# Editing a nanobody against Copper resistance protein C

The target is bacterial Copper resistance protein C: MASSASSLRYALIALAGMLATPAALAHAHLTQQNPAANAQVTASPQALTLNFSEGVEPAFSGATLTGPQKEQIKTGKATRNEQDKTQLIIPLVQSLETGKYTVDWHVVSVDGHKTKGQYSFSVK

The starting nanobody, numbered sequentially along its chain: QLQLVETGGGLVKPGGSLRLSCVVSGFTVGSYGMAWVRQAPGKELEWVSSITSDDGSTYYEDSVKGRFTISTDNAKNTLYLQMSSLKPEDTAVYYCARIGSTGDNLDDIHWGQGTQVTVSS

Folding the sequences together gives this model.
């Protein structure tokens, strides 16, 4: 077993924190991405999906996708999943080539809070 | 029933100031997230500033921080945008918008008609 004591402590704290976390946080923050942050995917995704801790307003929300040659990748208009208003969907209008992609996102929540952030994923 | 009416736009020289007003009716301004957005000629809508319904926190697009101030006056049911140190790139139609509240996650954004701000020598 190569797991360090620090890794076990972080795993237990993270699990307990997730179970004790209130359902409503004051600010929308990114909780999940597909493709996931630092993931290496083998097929070009059809869309980026970003899930947040509260509802987001797609009219004031979006993301910029930057490719491995630092080129801006054209995407479709950001929309919200109306069956899960915490999910922002950014359609991809072309296949992604092999390489590392950077997502710069910004959202305004339904109550007016603004947040922004960045993550990356790779296509093999 | 819901109405948002912007006023206060105009022509101003660079470095000048304007105060935009948005008088709302059909709801209480402090009960919803409110925003100012702008659209420059040939550009998409750009969020400028918002004020939250829960505690009145304010947020600003990076290019306007320190120059613009969003506020509300519940007695007048009015949202304001105080703009100072105006630059030519601030030229746009400015819209008032109602976003939502923490207890109301199904509403679409409601928009005003817009007011033109032109910053030019």
């Amino acid at each position: 077993m190569a797991s360090s004591a620090s890794s076990l402590r972080y795993a237990l704290i993270a699990l307990a924190g997730m179970l004790a976390t209130p359902a409503a946080l004051a600010h929308a923050h990114l909780t999940q991405q597909n493709p996931a942050a630092n993931a290496q995917v083998t097929a070009s995704p059809q869309a980026l999906t970003l899930n947040f801790s509260e509802g987001v307003e797609p009219a004031f929300s979006g993301a910029t996708l930057t490719g491995p040659q630092k080129e801006q990748i054209k995407t479709g208009k950001a929309t919200r999943n109306e069956q899960d208003k915490t999910q922002l969907i950014i359609p991809l209008v072309q296949s992604l080539e092999t390489g590392k992609y950077t997502v710069d996102w910004h959202v305004v929540s339904v109550d007016g809070h603004k947040t922004k952030g960045q993550y990356s994923f790779s296509v093999k | 029933q819901l109405q948002l009416v912007e006023t206060g736009g105009g022509l101003v020289k660079p470095g000048g100031s304007l105060r935009l007003s948005c008088v709302v009716s059909g709801f209480t301004v402090g009960s919803y997230g409110m925003a100012w957005v702008r659209q420059a000629p040939g550009k998409e809508l750009e969020w400028v500033s918002s004020i939250t319904s829960d505690d009145g926190s304010t947020y600003y697009e990076d290019s306007v921080k320190g120059r613009f101030t969003i506020s509300t006056d519940n007695a007048k049911n009015t949202l304001y945008l105080q703009m100072s140190s105006l630059k030519p790139e601030d030229t746009a139609v400015y819209y008032c918008a109602r976003i939502g509240s923490t207890g109301d996650n199904l509403d679409d954004i409601h928009w005003g008609q817009g007011t033109q701000v032109t910053v030019s020598s």

All structures and binding outcomes here are computer predictions, not measurements.

## Round 1: N105->D

The binder's N105, in CDR3, only grazes the target's K85. Would N105->D be a step backward for this binder?

No, the prediction is more like standing still. D105 rests against K85 and forms a backbone hydrogen bond with it, while the binder's D108 gains a salt bridge to the target's R80. These contacts bring no clear benefit, and the starting design remains the baseline, the best design so far.

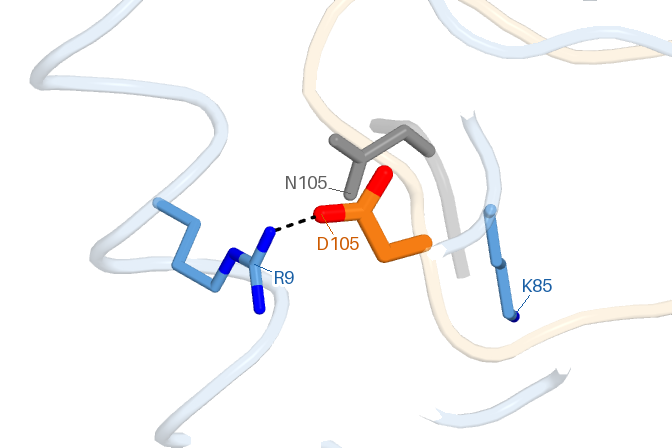
N105->D is shown with the old side chain in gray, the new one in orange and the target's R9 and K85 in blue. Throughout, dashed lines are the polar contacts of just the one model drawn; the description keeps to bonds found in a majority of the models.

## Round 2: T102->V

T102, also in CDR3, lies against the target's loop residue D111. How does T102->V affect recognition of the target?

Predicted recognition improves, and this variant becomes the baseline. V102 keeps the D111 contact, while the binder's Y59 moves its hydrogen bond from the target's H27 to H113. Valine is about the size of threonine but has a methyl in place of the hydroxyl, so a compact nonpolar group may suit this spot.

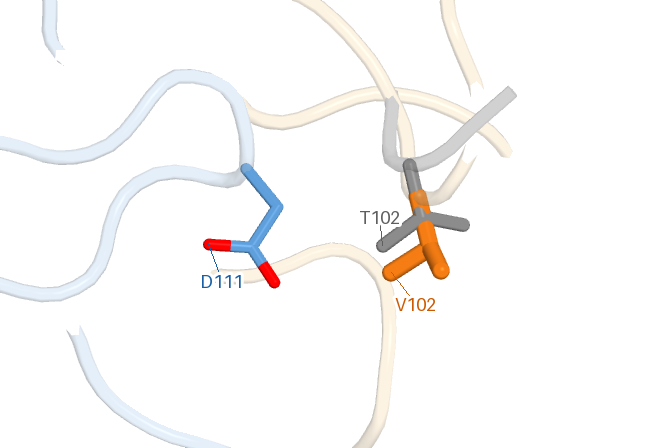
T102->V is shown beside the target's D111.

## Round 3: G33->D

G33, in CDR1, makes faint contact with the target's V110, D111 and G112. Is predicted binding enhanced by the G33->D variant?

No, it is greatly diminished, and the nanobody can no longer be placed reliably on the target. A side chain probably crowds a spot where glycine lets the chains approach closely, and a negative charge near D111 may add to the cost.

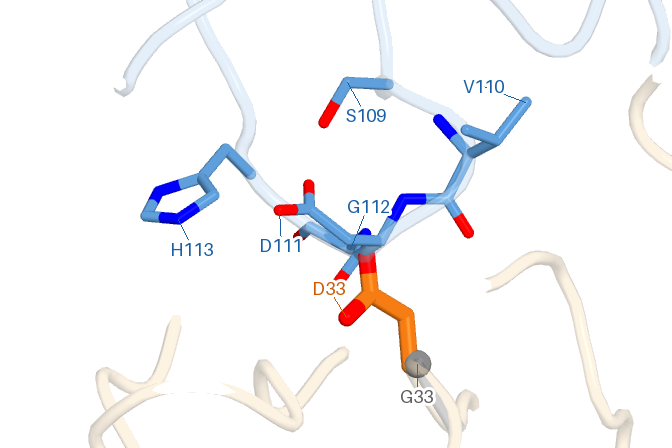
G33->D is overlaid on the baseline pose, with the target's S109 through H113.

## Round 4: G33->N

The baseline still has G33 skimming the target's V110 to G112. Should we expect G33->N to leave binding intact, or change it?

Expect a large change for the worse, again with no dependable bound arrangement. Asparagine resembles aspartate in size but is neutral, so charge alone cannot explain both losses. The position likely needs glycine's smallness or backbone freedom.

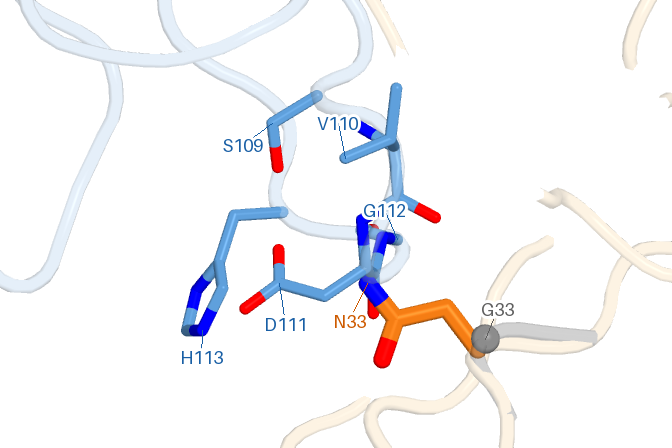
G33->N is overlaid on the baseline pose, with the target's S109 through H113.

## Round 5: V102->Y

The binder's V102, carried forward from round 2, touches the target's D111. Would V102->Y be a step backward?

Yes, predicted binding worsens, so valine stays. The complex is too uncertain to assign contacts to the tyrosine. Its large ring may fit poorly where a short, branched side chain sits comfortably.

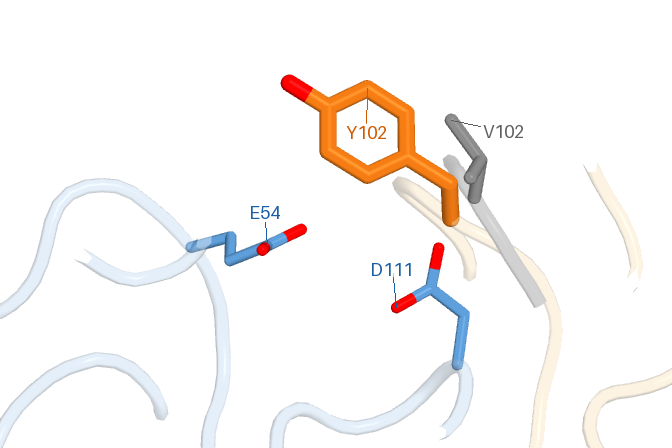
V102->Y is shown with the target's E54 and D111.

## Round 6: G100->W

G100, in CDR3, forms a backbone-to-backbone hydrogen bond with the target's V110. What does G100->W do to recognition?

Predicted recognition suffers badly, and no trustworthy pose emerges. A hydrogen bond between backbones requires the chains to lie close together, and tryptophan's bulky rings plausibly hold them apart.

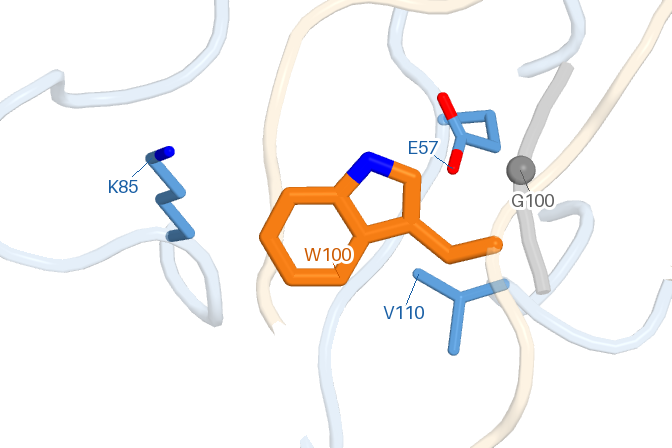
G100->W is shown with the target's E57, K85 and V110.

## Round 7: S101->L

The next CDR3 residue, S101, brushes the target's V110 and D111. Does S101->L enhance modelled binding?

No, it diminishes it sharply and leaves the binder's placement in doubt. Serine's light contacts do not explain so large a loss. One possibility is that a small polar residue helps shape the loop beside the binder's G100.

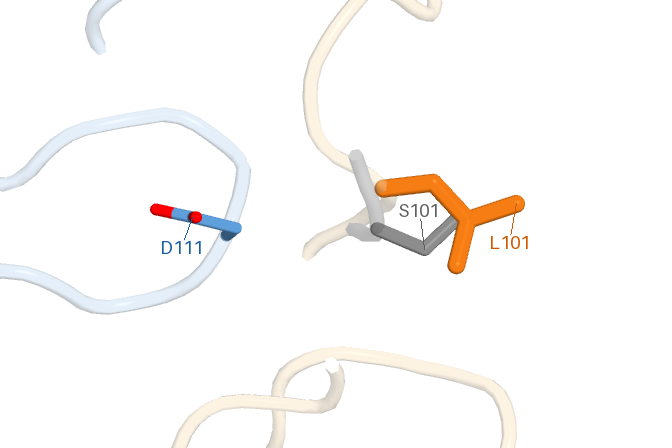
S101->L is shown near the target's D111.

## Round 8: Y59->V

Y59, in CDR2, lies against the target's strand residues H113 and K114 and hydrogen bonds to H113. Should we expect binding to stay the same after Y59->V, or to change?

It is predicted to change, much for the worse, with no convincing bound structure. Valine lacks tyrosine's reach, flat ring and hydroxyl, so it probably gives up both the packing and the hydrogen bond.

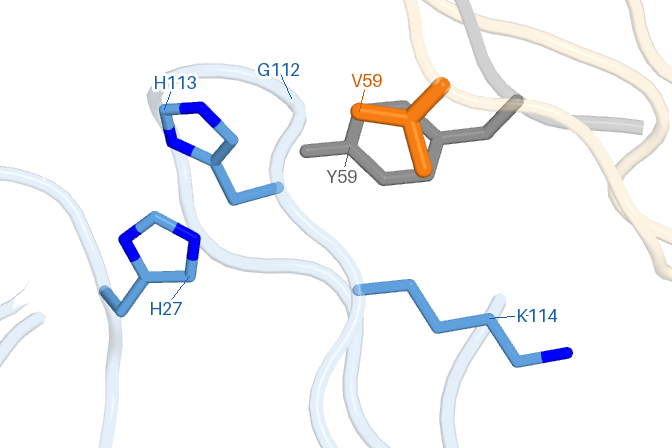
Y59->V is shown with the target's H27, G112, H113 and K114.

## Round 9: L106->D

In the baseline, L106 of CDR3 only just reaches the target's R80. Would L106->D set this binder back?

No, it is a predicted step forward, and D106 joins V102 in the baseline. The aspartate has no consistent contact with the target, so contacts do not explain the gain. A charged side chain may simply suit a position facing water better than leucine does.

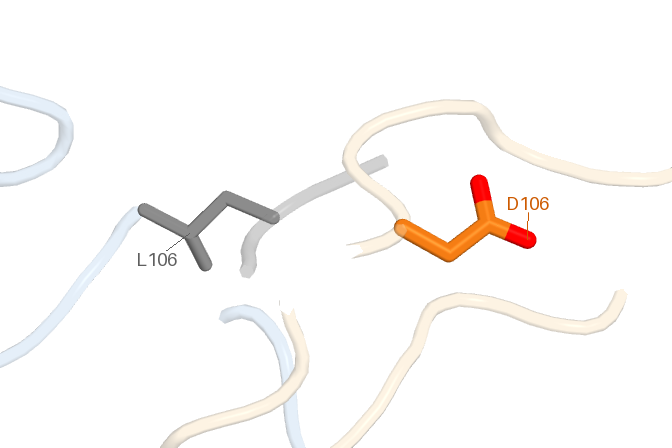
L106->D is shown with no target residue close enough to draw.

## Round 10: I109->L

I109, in CDR3, sits against the target's loop residues E57 and F60. What is the effect of I109->L on how well the binder recognises the target?

Recognition improves in the prediction, and L109 is carried forward. Leucine touches the same residues, perhaps fitting them better with its different branching. Elsewhere, the binder's W111 loses contact with F60, and its D107 is no longer close to the target's E82, which may ease repulsion between negative charges.

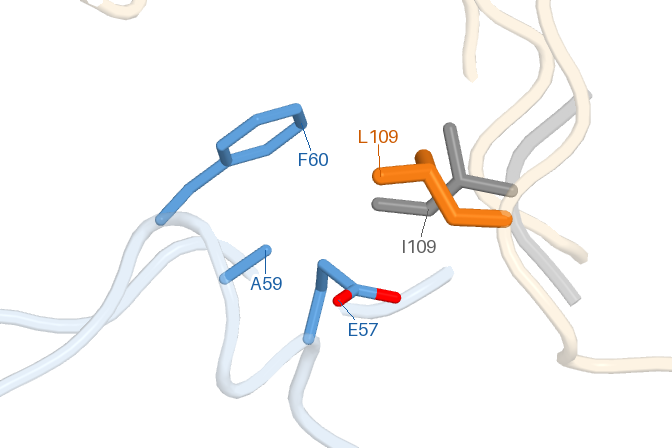
I109->L is shown with the target's E57, A59 and F60.

## Round 11: I99->P

I99, early in CDR3, nestles against the target's E57, F60 and V110. Is computed binding enhanced by I99->P?

No, it is heavily diminished, and the pose becomes unreliable. Proline reaches less far than isoleucine and restricts the backbone. It may both weaken the nonpolar packing and disturb the hydrogen bond made by the binder's neighbouring G100.

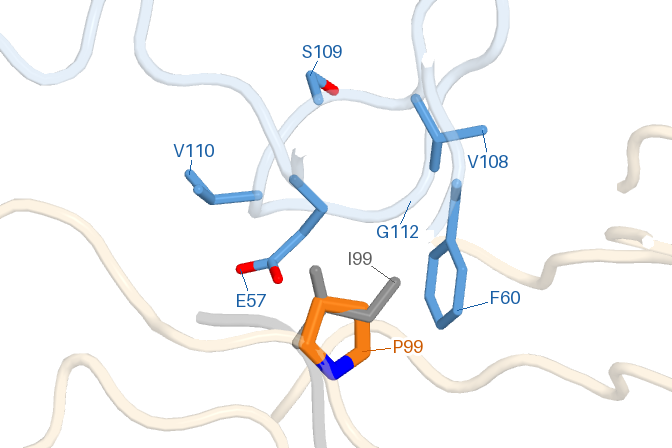
I99->P is shown among target residues including E57, F60 and V110.

## Round 12: L109->R

The binder's L109 leans on the target's E57 and F60. Should we expect L109->R to preserve binding, or alter it?

Expect it to alter binding severely for the worse. Although arginine could in principle pair with E57, no credible complex is predicted. With leucine ahead of isoleucine and both well ahead of arginine, nonpolar packing against F60 seems to matter more than opposite charges.

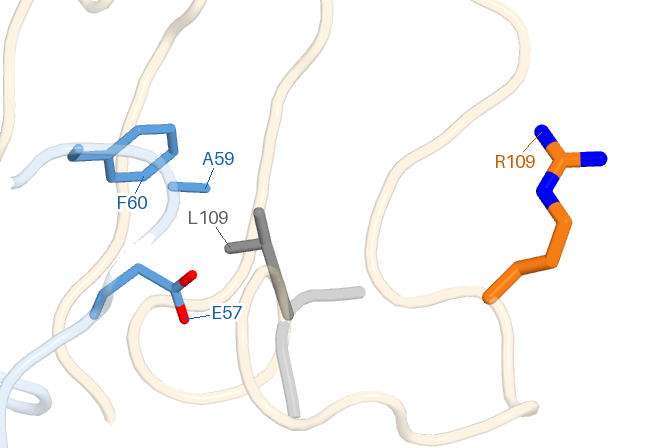
L109->R is overlaid on the baseline pose, with the target's E57, A59 and F60.

## Round 13: G100->L

The binder's G100 still hydrogen bonds to the backbone of the target's V110. Would G100->L be a step backward?

Yes, predicted binding worsens greatly, and the binder finds no well-defined position. Leucine is smaller than tryptophan, yet both are costly. This suggests little room for a side chain, or a backbone shape that favors glycine.

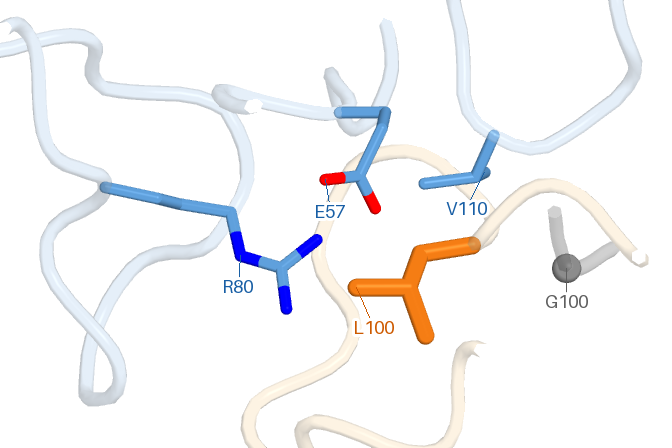
G100->L is overlaid on the baseline pose, with the target's E57, R80 and V110.

## Round 14: D55->Y

D55, in CDR2, has only a glancing contact with the target's H113. How does recognition respond to D55->Y?

Modelled recognition suffers. Tyrosine finds no lasting partner on the target, and the binder's adjacent D54 stops resting against H113. The cost may be indirect, arising from a shift in the CDR2 loop.

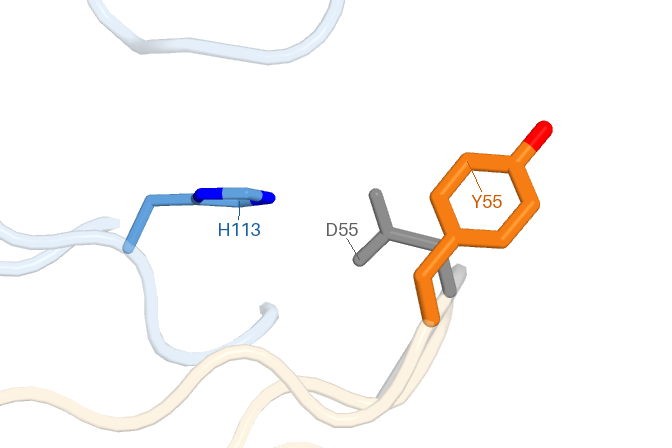
D55->Y is shown with the target's H113.

## Round 15: I99->F

The binder's I99 spans the target's E57, F60 and V110. Does the I99->F variant enhance predicted binding?

No, it diminishes it greatly. Phenylalanine keeps those partners and also reaches the target's V108 and G112. However, the binder's S53 loses its backbone hydrogen bond to the target's D111, while the target's H113 loses its packing with D54 and its hydrogen bond with Y59. The larger ring probably gains its contacts by levering CDR2 out of place.

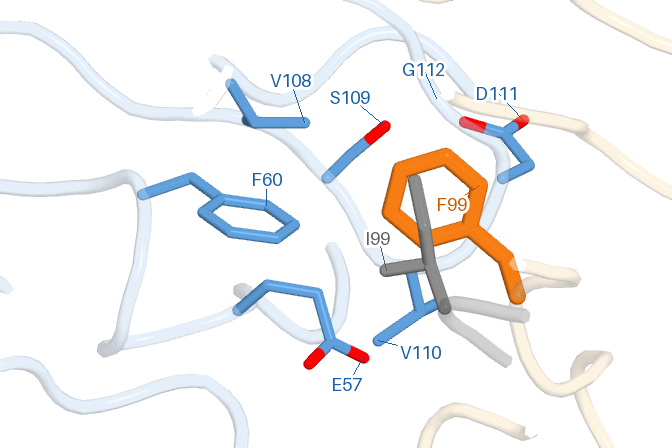
I99->F is shown with the target's E57, F60 and V108 through G112.

## Round 16: D107->W

D107, in CDR3, rests against the target's K85 and V110. Should we expect D107->W to leave binding intact, or change it?

The predicted change is large and for the worse. Tryptophan keeps both contacts and adds the target's G55, but the binder's T52 and D54 lose their packing against the target's D111 and H113, respectively. Extra bulk in CDR3 again seems to unsettle CDR2, and removing a negative charge near K85 may also hurt.

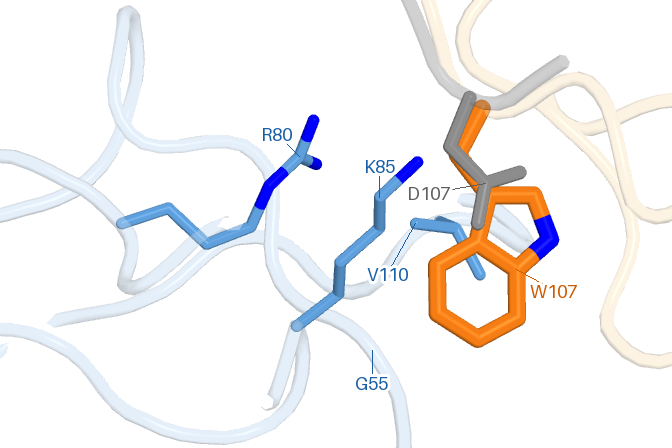
D107->W is shown with the target's G55, R80, K85 and V110.

## The resulting design

The best design combines T102->V + L106->D + I109->L. Its predicted binding is far better than that of the start, and confidence in its modelled interface is moderate.

Its sequence is: QLQLVETGGGLVKPGGSLRLSCVVSGFTVGSYGMAWVRQAPGKELEWVSSITSDDGSTYYEDSVKGRFTISTDNAKNTLYLQMSSLKPEDTAVYYCARIGSVGDNDDDLHWGQGTQVTVSS

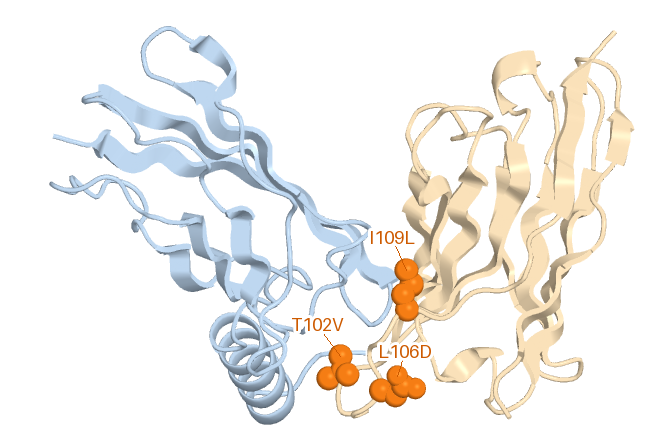
The whole complex is shown with the target in pale blue, the binder in pale orange and the edited side chains as orange spheres.

## What this target wants from a binder

The predictions favor nonpolar packing around the target's F60, supplied by the binder's framework V37 and W47 and by I99 and L109 in CDR3. Medium-sized aliphatic side chains do best among those tried at 99 and 109.

They also favor a close fit along the target's V110 to K114. The binder's G100 and S53 form backbone hydrogen bonds there, S50 bonds to the target's G112, and Y59 offers a ring and a hydrogen bond to the target's H113. Around these contacts, the preferred binder residues are glycine at 33 and 100, serine at 101, valine at 102, and aspartate at 55, 106 and 107.

The predictions argue against replacing either glycine, shortening Y59, or putting proline at 99 or arginine at 109. They also disfavor aromatic bulk at 55, 99, 102 and 107: extra contacts at one position can come with losses elsewhere in the interface.